# Designing a minibinder against a DUF4398 domain-containing protein

The target is a DUF4398 domain-containing protein from a Pseudobdellovibrionaceae bacterium.

Target sequence: MFIFIATACETIPPPLESYTLARTAIVYATKVKAARYSPGNWHKAENYFRQAERMFRNKEYEKADKLFKLARDHAEKAENIARLKIQAETGGY

Starting binder: MEEEMKKQLDSAFDKVIDRLVEDEELSEEEGLEILKALFKQIAEVLKEFIPPSEEVEELIEYIKEQAPVQAKKFAKKYKARKKKRKKKKKKQ

The predicted pose of the binder on its target:
Amino acid sequence: MFIFIATACETIPPPLESYTLARTAIVYATKVKAARYSPGNWHKAENYFRQAERMFRNKEYEKADKLFKLARDHAEKAENIARLKIQAETGGY
Amino acid sequence: MEEEMKKQLDSAFDKVIDRLVEDEELSEEEGLEILKALFKQIAEVLKEFIPPSEEVEELIEYIKEQAPVQAKKFAKKYKARKKKRKKKKKKQ
């Protein structure tokens, strides 16, 4: 028995979820000044996000999706580091 | 294709709202501003990055319709979280 694959071969959809989550992570990293506290991760997040946008415009949605996820990962790491350093600076216990 | 993109948007909205609600450093006003900006940016991506079509126009209208719905959802969840934080602060 053959499964009809032609109806399942629809193209990969635009990565709207990965875009939105990466954008959100970058917004959070920006709010906590991650460029100051975690410049390495901040710049990686920015660079991966720009690369992802280029792939998105080129309709390379699978590549864009992976790059948005990398951008999100680095942005979240930058945010976490920045929050810890801000806590240390404000003397909160 | 449009149906799949709506599913992605719905999933993203839920995850974004949950993250905004859980941020202890975020006011309700700040959360609403972030949410509003994200809706605008998603609409711009649809217009700029995806070839123009009736599907894209329908998705842009979907986002416009969903903005107040998601804002209300955020506000409701935010207020529920605020009550939990008040209980936590009383222990300190």

Every structure and effect on binding here is a computer prediction, not a measurement.

## The first helix and its neighbors

The first candidate mutates the binder from V to I at position 16 and E to Y at position 30. V16 grazes target T20, L21 and T24, while E30 forms a salt bridge with target K31. The calculation shows no preference, so the starting design remains the current lead. I16 sits more firmly against the threonines and Y30 makes no lasting contact. Binder D23 picks up the bridge to K31, perhaps compensating.

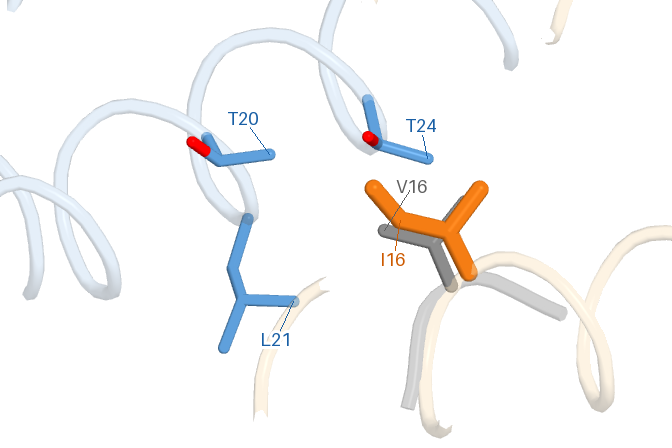
V to I at position 16 beside target T20, L21 and T24, with the old side chain gray, the new one orange and target residues blue. Throughout, dashed lines are the polar contacts of just the one model drawn; the discussion ignores those that don't recur across predictions.

Next come Q to L at position 8, S to Y at position 11 and R to M at position 19. Q8 hydrogen-bonds to the backbone of target P14, L16 and E17, S11 hydrogen-bonds to E17, and R19 lies on target Y28 while pairing with E76 and E79. The calculation strongly disfavors this candidate. L8 and Y11 merely rest against E17, and M19 keeps Y28 without the salt bridges. Shedding so many polar interactions together is a plausible cause.

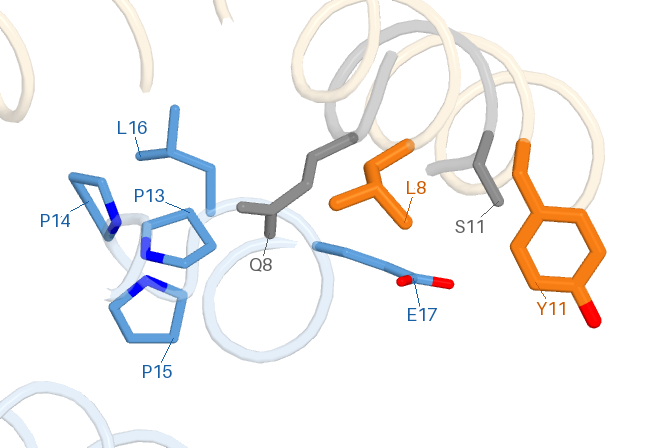
Q to L at position 8 and S to Y at position 11, with target P13 through E17.

The following candidate has A to I at position 12, D to Q at position 23, Q to M at position 41 and F to V at position 49. On the target, A12 touches E17 and T20, D23 engages Y28 and R83, Q41 hydrogen-bonds to R23, and F49 covers E53, F56 and R57. It is heavily disfavored. The binder cannot be placed reliably, so there are no new contacts to explain why.

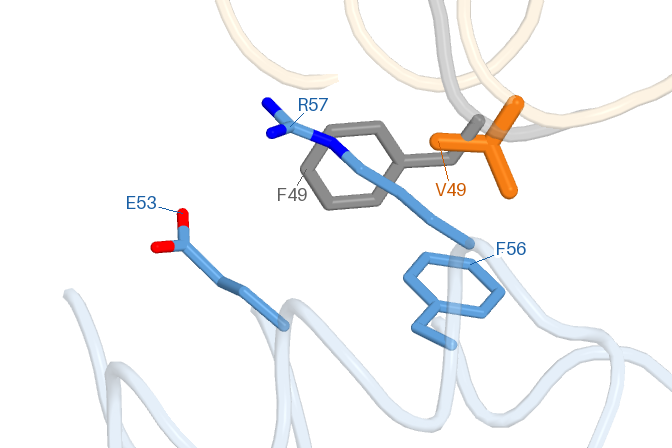
F to V at position 49, with target E53, F56 and R57.

Now the mutations are E to H at position 4, L to W at position 26 and I to Q at position 42. E4 brushes target P13, L26 brushes target Y28 and K31, and I42 rests on target T20. Again the calculation is strongly against the change. H4 and W26 make fuller contact and Q42 hydrogen-bonds to T20, but binder D23 loses its hydrogen bond to Y28 and nears the like-charged target E79. That shift, or a polar group replacing hydrophobic I42, may outweigh the gains.

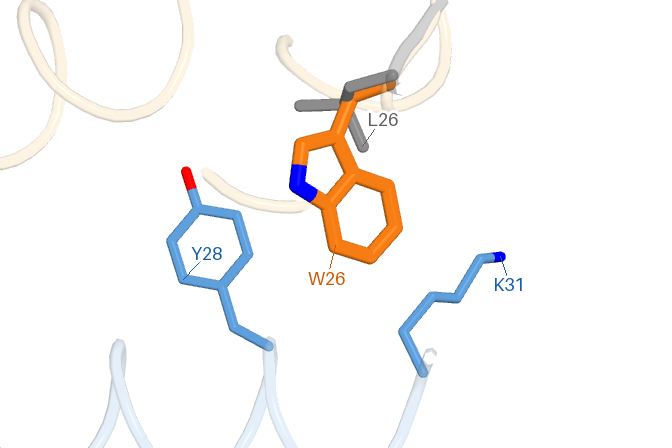
L to W at position 26, with target Y28 and K31.

## The patch around target Y19 and F56

This candidate makes V to F at position 45, F to M at position 49 and I to L at position 50. All border target F56, with V45 also touching Y19, F49 touching E53 and R57, and I50 touching P14. The calculation favors it, and it becomes the current lead. The partners stay the same, although binder Q41 loses its hydrogen bond to target R23. Moving the ring to position 45, beside a flexible methionine, may fit this aromatic patch better, but no single mutation can be credited.

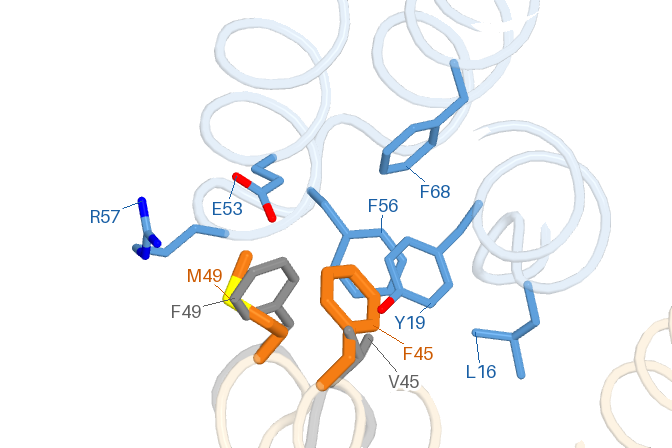
V to F at position 45 and F to M at position 49, with target Y19, E53, F56 and R57.

Then come L to F at position 38, which lies against target R23 and T24, and F to W at position 45, against target Y19 and F56. The pair is disfavored. W45 adds target F68 and a hydrogen bond to E53, while F38 leaves R23 and only skims T24. Poorer fit at 38 or excess bulk at 45 could be responsible.

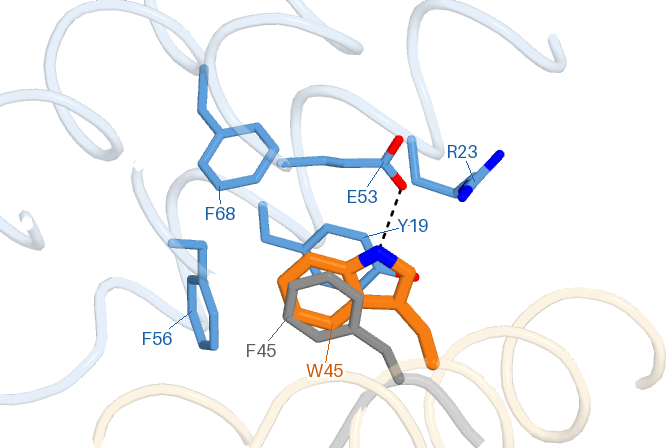
F to W at position 45, with target Y19, E53, F56 and F68.

## Along both contact helices

The next candidate combines Q to K at position 8 with R to V at position 19, replacing the residues that bond to the target's backbone around L16 and to its E76 and E79. The calculation disfavors it. K8 hardly reaches target P13 and E17, and V19 retains only Y28. The lost polar contacts probably matter.

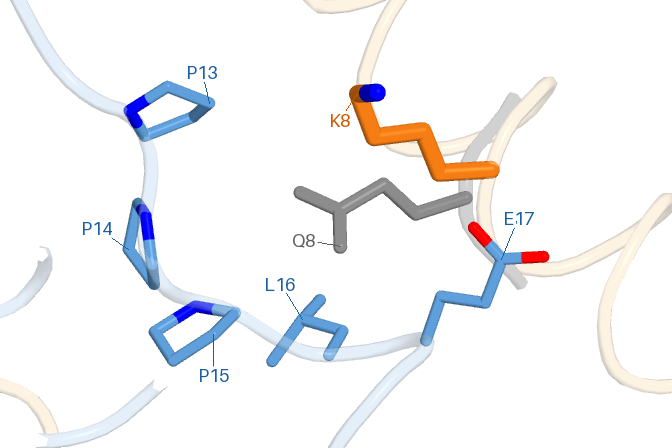
Q to K at position 8, with target P13 through E17.

Another has E to Y at position 4, K to P at position 15, L to F at position 38 and L to F at position 50. On the target, E4 grazes P13, K15 pairs with E17 and touches L21, L38 meets R23 and T24, and L50 meets P14 and F56. This is disfavored by a wide margin. Y4 settles on P13, F38 moves from R23 toward V27, and F50 keeps the same partners. P15 in the binder is a likely culprit, since it forfeits the salt bridge and proline disrupts helices.

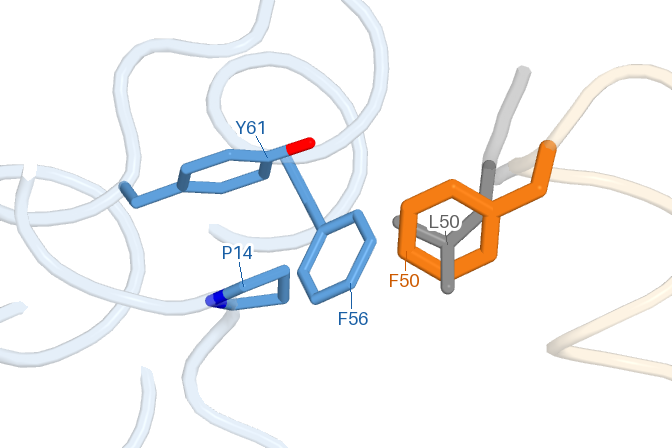
L to F at position 50, with target P14, F56 and Y61.

Next are L to V at position 9, R to F at position 19 and L to F at position 26. L9 sits on target L16, R19 spans target Y28, E76 and E79, and L26 lightly touches Y28 and K31. The calculation prefers the current lead. F26 makes closer contact, but the shorter V9 scarcely reaches L16 and F19 keeps only a backbone hydrogen bond to Y28. Either loss could explain the result.

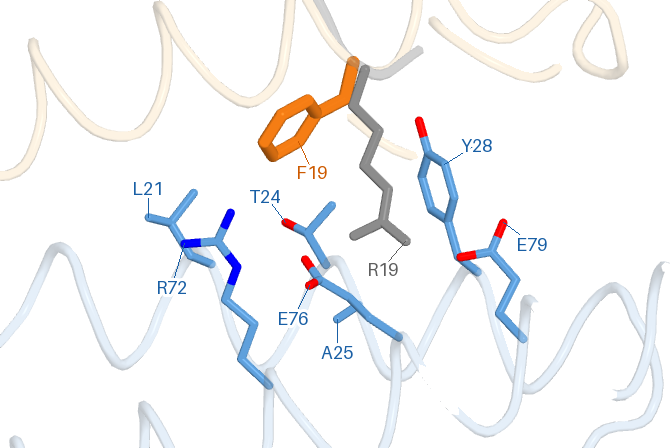
R to F at position 19, with target Y28, E76 and E79.

The following set is M to S at position 1, V to I at position 16, Q to E at position 41 and L to I at position 46. On the target, these residues touch P13, T24, Y19 with R23, and L16, respectively. The set is favored and carried forward as the current lead. S1 lets go of P13, the isoleucines keep their partners, and E41 retains a backbone hydrogen bond to Y19. A negative charge near R23 might help, but no salt bridge appears here, and the contacts leave the gain unexplained.

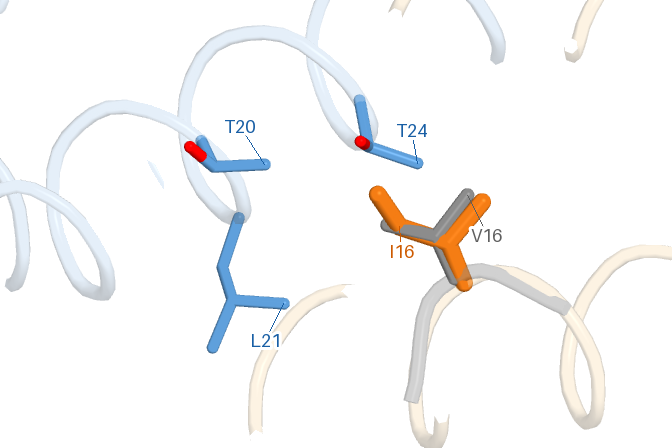
V to I at position 16, with target T20, L21 and T24.

Now come S to M at position 1, L to V at position 20, L to I at position 38 and I to A at position 42. S1 has no stable partner, L20 touches target Y28, L38 touches target R23 and T24, and I42 covers target T20. The calculation disfavors the combination. Only position 42 changes its contacts much: alanine just grazes target Y19 and T20, probably leaving a gap.

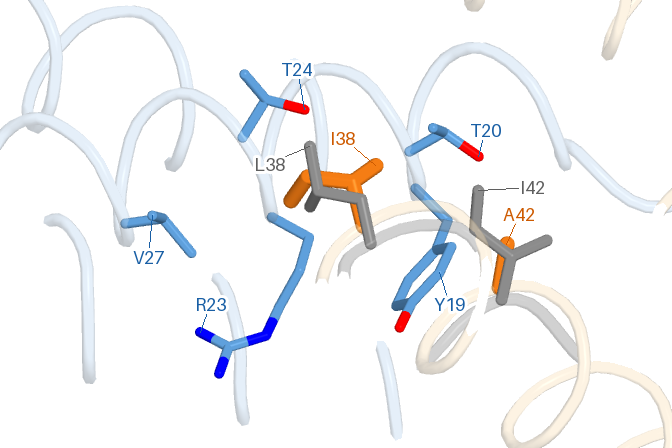
L to I at position 38 and I to A at position 42, with target Y19, T20, R23 and T24.

## The surface from target P13 to Y28

This candidate has L to S at position 9, over target L16, and A to N at position 12, against target E17 and T20. It is sharply disfavored. S9 loses L16, N12 loses T20, and the unmutated binder Q8 loses its hydrogen bonds to the target backbone. The mutations seem to unseat this stretch of helix.

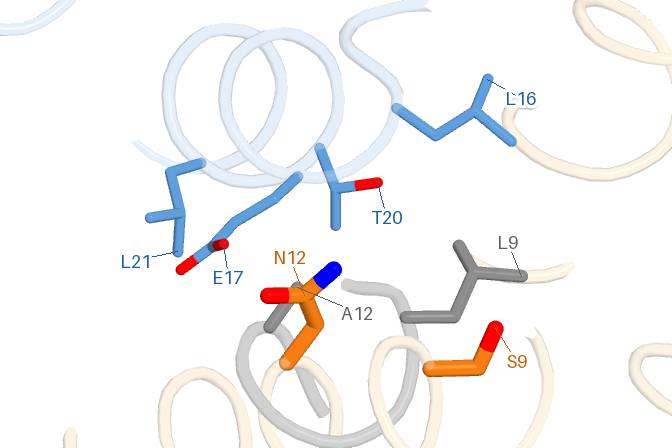
L to S at position 9 and A to N at position 12, with target L16, E17 and T20.

Next are A to T at position 12, I to P at position 16, R to H at position 19 and I to L at position 46. Their target partners are E17 and T20, T24, Y28 and E79, and L16, respectively. The calculation comes down heavily against them. Those partners remain, but H19 only hydrogen-bonds to E79, and binder I42 slips off T20. A mid-helix proline and a branched residue at 12 may distort the fit.

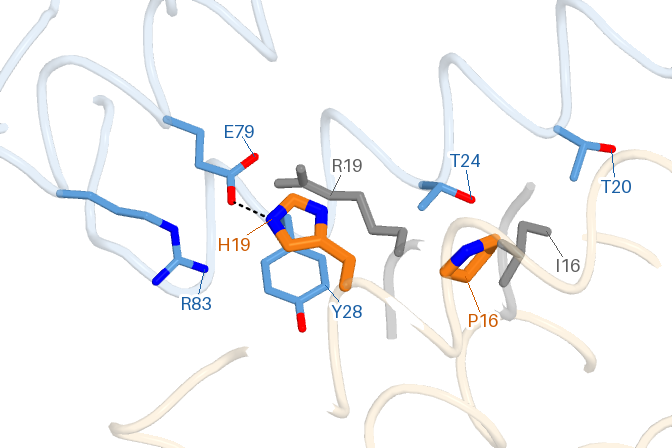
I to P at position 16 and R to H at position 19, with target T24, Y28 and E79.

Then come S to L at position 11, which hydrogen-bonds to target E17, and L to F at position 50, against target P14 and F56. The calculation is indifferent, and the current lead stays. L11 gives up the hydrogen bond, while F50 keeps both partners. That bond appears dispensable, and F50 probably was not the main problem in its earlier appearance.

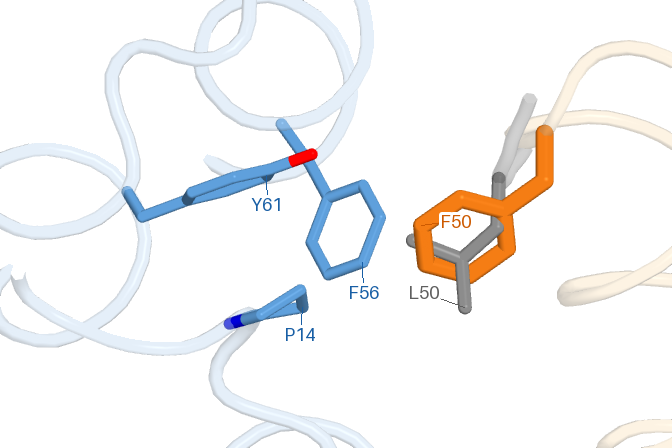
L to F at position 50, with target P14, F56 and Y61.

Another candidate makes S to P at position 1, Q to M at position 8, I to L at position 34 and L to V at position 38. S1 is free, Q8 bonds to the target backbone, I34 touches target K31, and L38 touches target R23 and T24. It is neither favored nor disfavored, so nothing carries forward. M8 lies along target P13, L16 and E17, while L34 and V38 both reach target V27. Nonpolar contact may make up for Q8's hydrogen bonds, and unlike L8 and K8, M8 keeps L16.

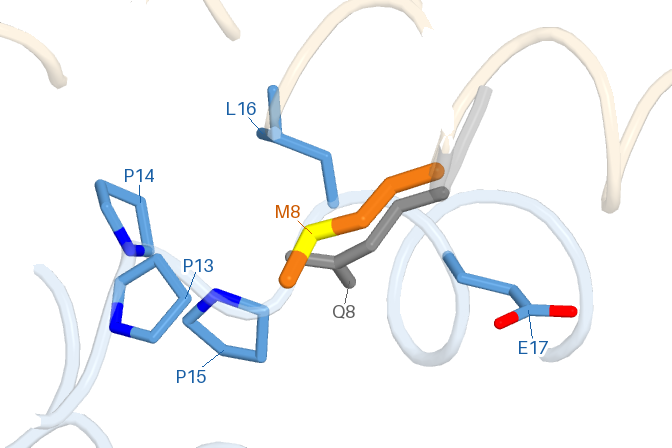
Q to M at position 8, with target P13 through E17.

The next set is R to Y at position 19, I to R at position 34, L to F at position 38 and L to I at position 59. On the target, R19 engages Y28 and E79, I34 touches K31, L38 touches R23 and T24, and L59 grazes L16. This is disfavored by the calculation. Y19 trades the salt bridge for a hydrogen bond to target E76, F38 leaves R23, and I59 loses contact. R34 puts a positive charge beside K31, likely adding repulsion.

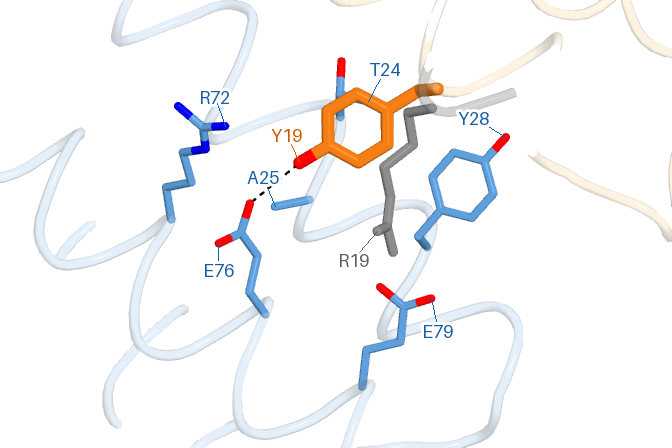
R to Y at position 19, with target T24, Y28, E76 and E79.

Now come E to A at position 4, which skims target P13, and L to A at position 20, which lies on target Y28. The calculation favors the pair, making this the current lead. A4 nestles against P13, A20 largely withdraws from Y28, and binder E41 now contacts target R23. Smaller, helix-friendly side chains may let the helices settle better, though the two effects cannot be separated.

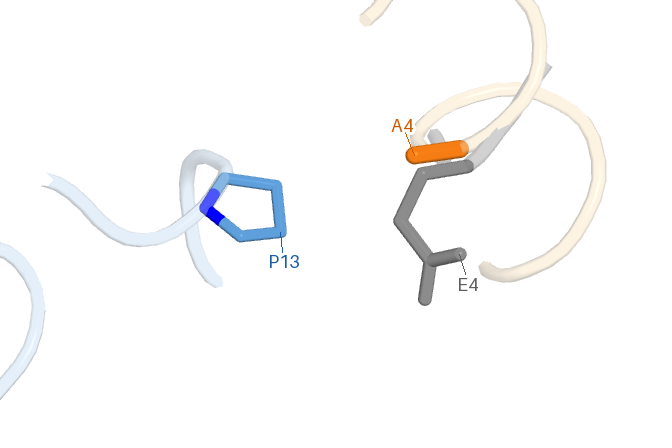
E to A at position 4, with target P13.

## Target Y19, R23 and the flanking sites

This candidate has E to F at position 25, E to D at position 41, F to H at position 45 and P to L at position 51. On the target, E25 pairs with R83, E41 engages Y19 and R23, F45 sits among Y19, F56 and F68, and P51 brushes K59. It is strongly disfavored. F25 cannot form a salt bridge, D41 keeps only its bridge to R23, and L51 changes little. H45 leaves F56 and F68, suggesting that a polar ring suits this patch poorly.

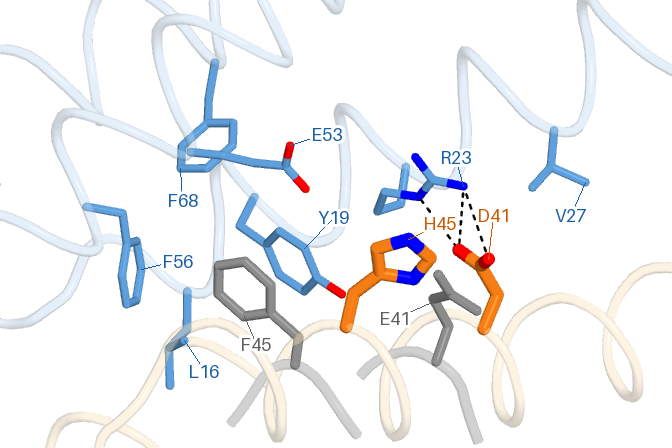
E to D at position 41 and F to H at position 45, with target Y19, R23, F56 and F68.

Another pair is Q to W at position 8, which bonds to the target backbone, and R to W at position 19, which meets target Y28 and E79. The calculation disfavors it by a large margin. W8 touches target P13 and E17, and W19 spreads over target T24, A25, Y28 and E76. The polar bonds vanish and binder L9 loses target L16, so the bulky rings may be displacing the helix.

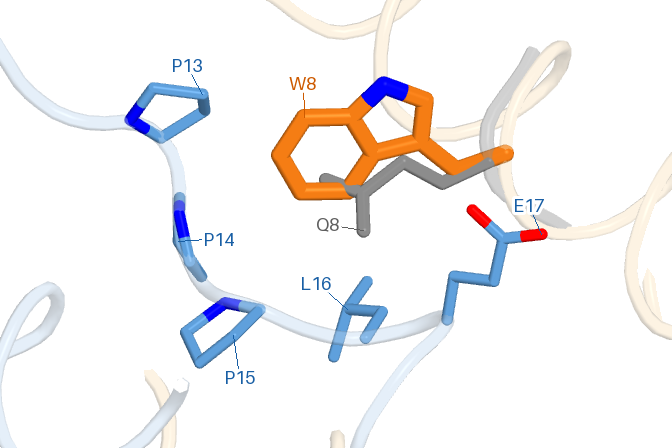
Q to W at position 8, with target P13 through E17.

## The whole interface

The best design overall is the current lead, which the calculation favors far above the start. It carries S1, A4, I16, A20, E41, F45, I46, M49 and L50, and its interface is predicted with confidence.

Final binder: SEEAMKKQLDSAFDKIIDRAVEDEELSEEEGLEILKALFKEIAEFIKEMLPPSEEVEELIEYIKEQAPVQAKKFAKKYKARKKKRKKKKKKQ

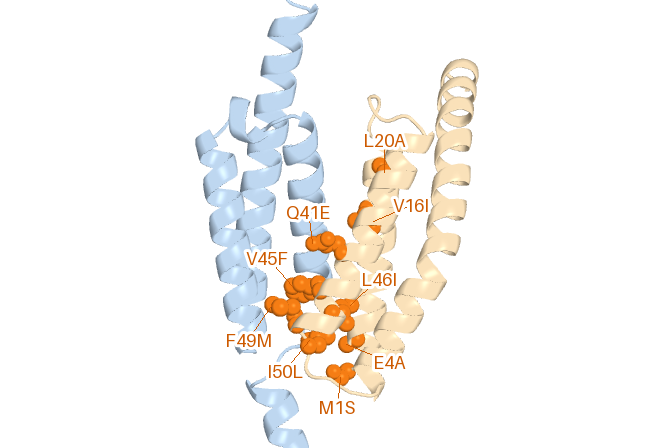
The final complex, with the target pale blue, the binder pale orange and side chains that differ from the start as orange spheres.

Because the mutations come in groups, preferences at single positions are inferences. The predictions favor hydrophobic coverage of target P14, L16, Y19, T20 and F56, supplied by binder M5, L9, I42, F45, I46, M49 and L50. Phenylalanine suits position 45, position 50 accepts leucine or phenylalanine, and position 38 appears to suit leucine or valine. Alanine fits at 4, 12 and 20, and every candidate enlarging position 12 is strongly disfavored.

Around that core, the predictions favor complementary polar groups: binder Q8 for the target backbone, K15 for target E17, R19 for target E79, E41 for target R23, and D23 and E25 for target R83. Every candidate replacing R19 is disfavored, whereas methionine at 8 and the loss of S11 appear tolerable.

The predictions argue against prolines within the first helix, smaller or polar residues at 9 and 42, phenylalanine at 38, a positive charge beside target K31, and tryptophans that add contact while disturbing their neighbors.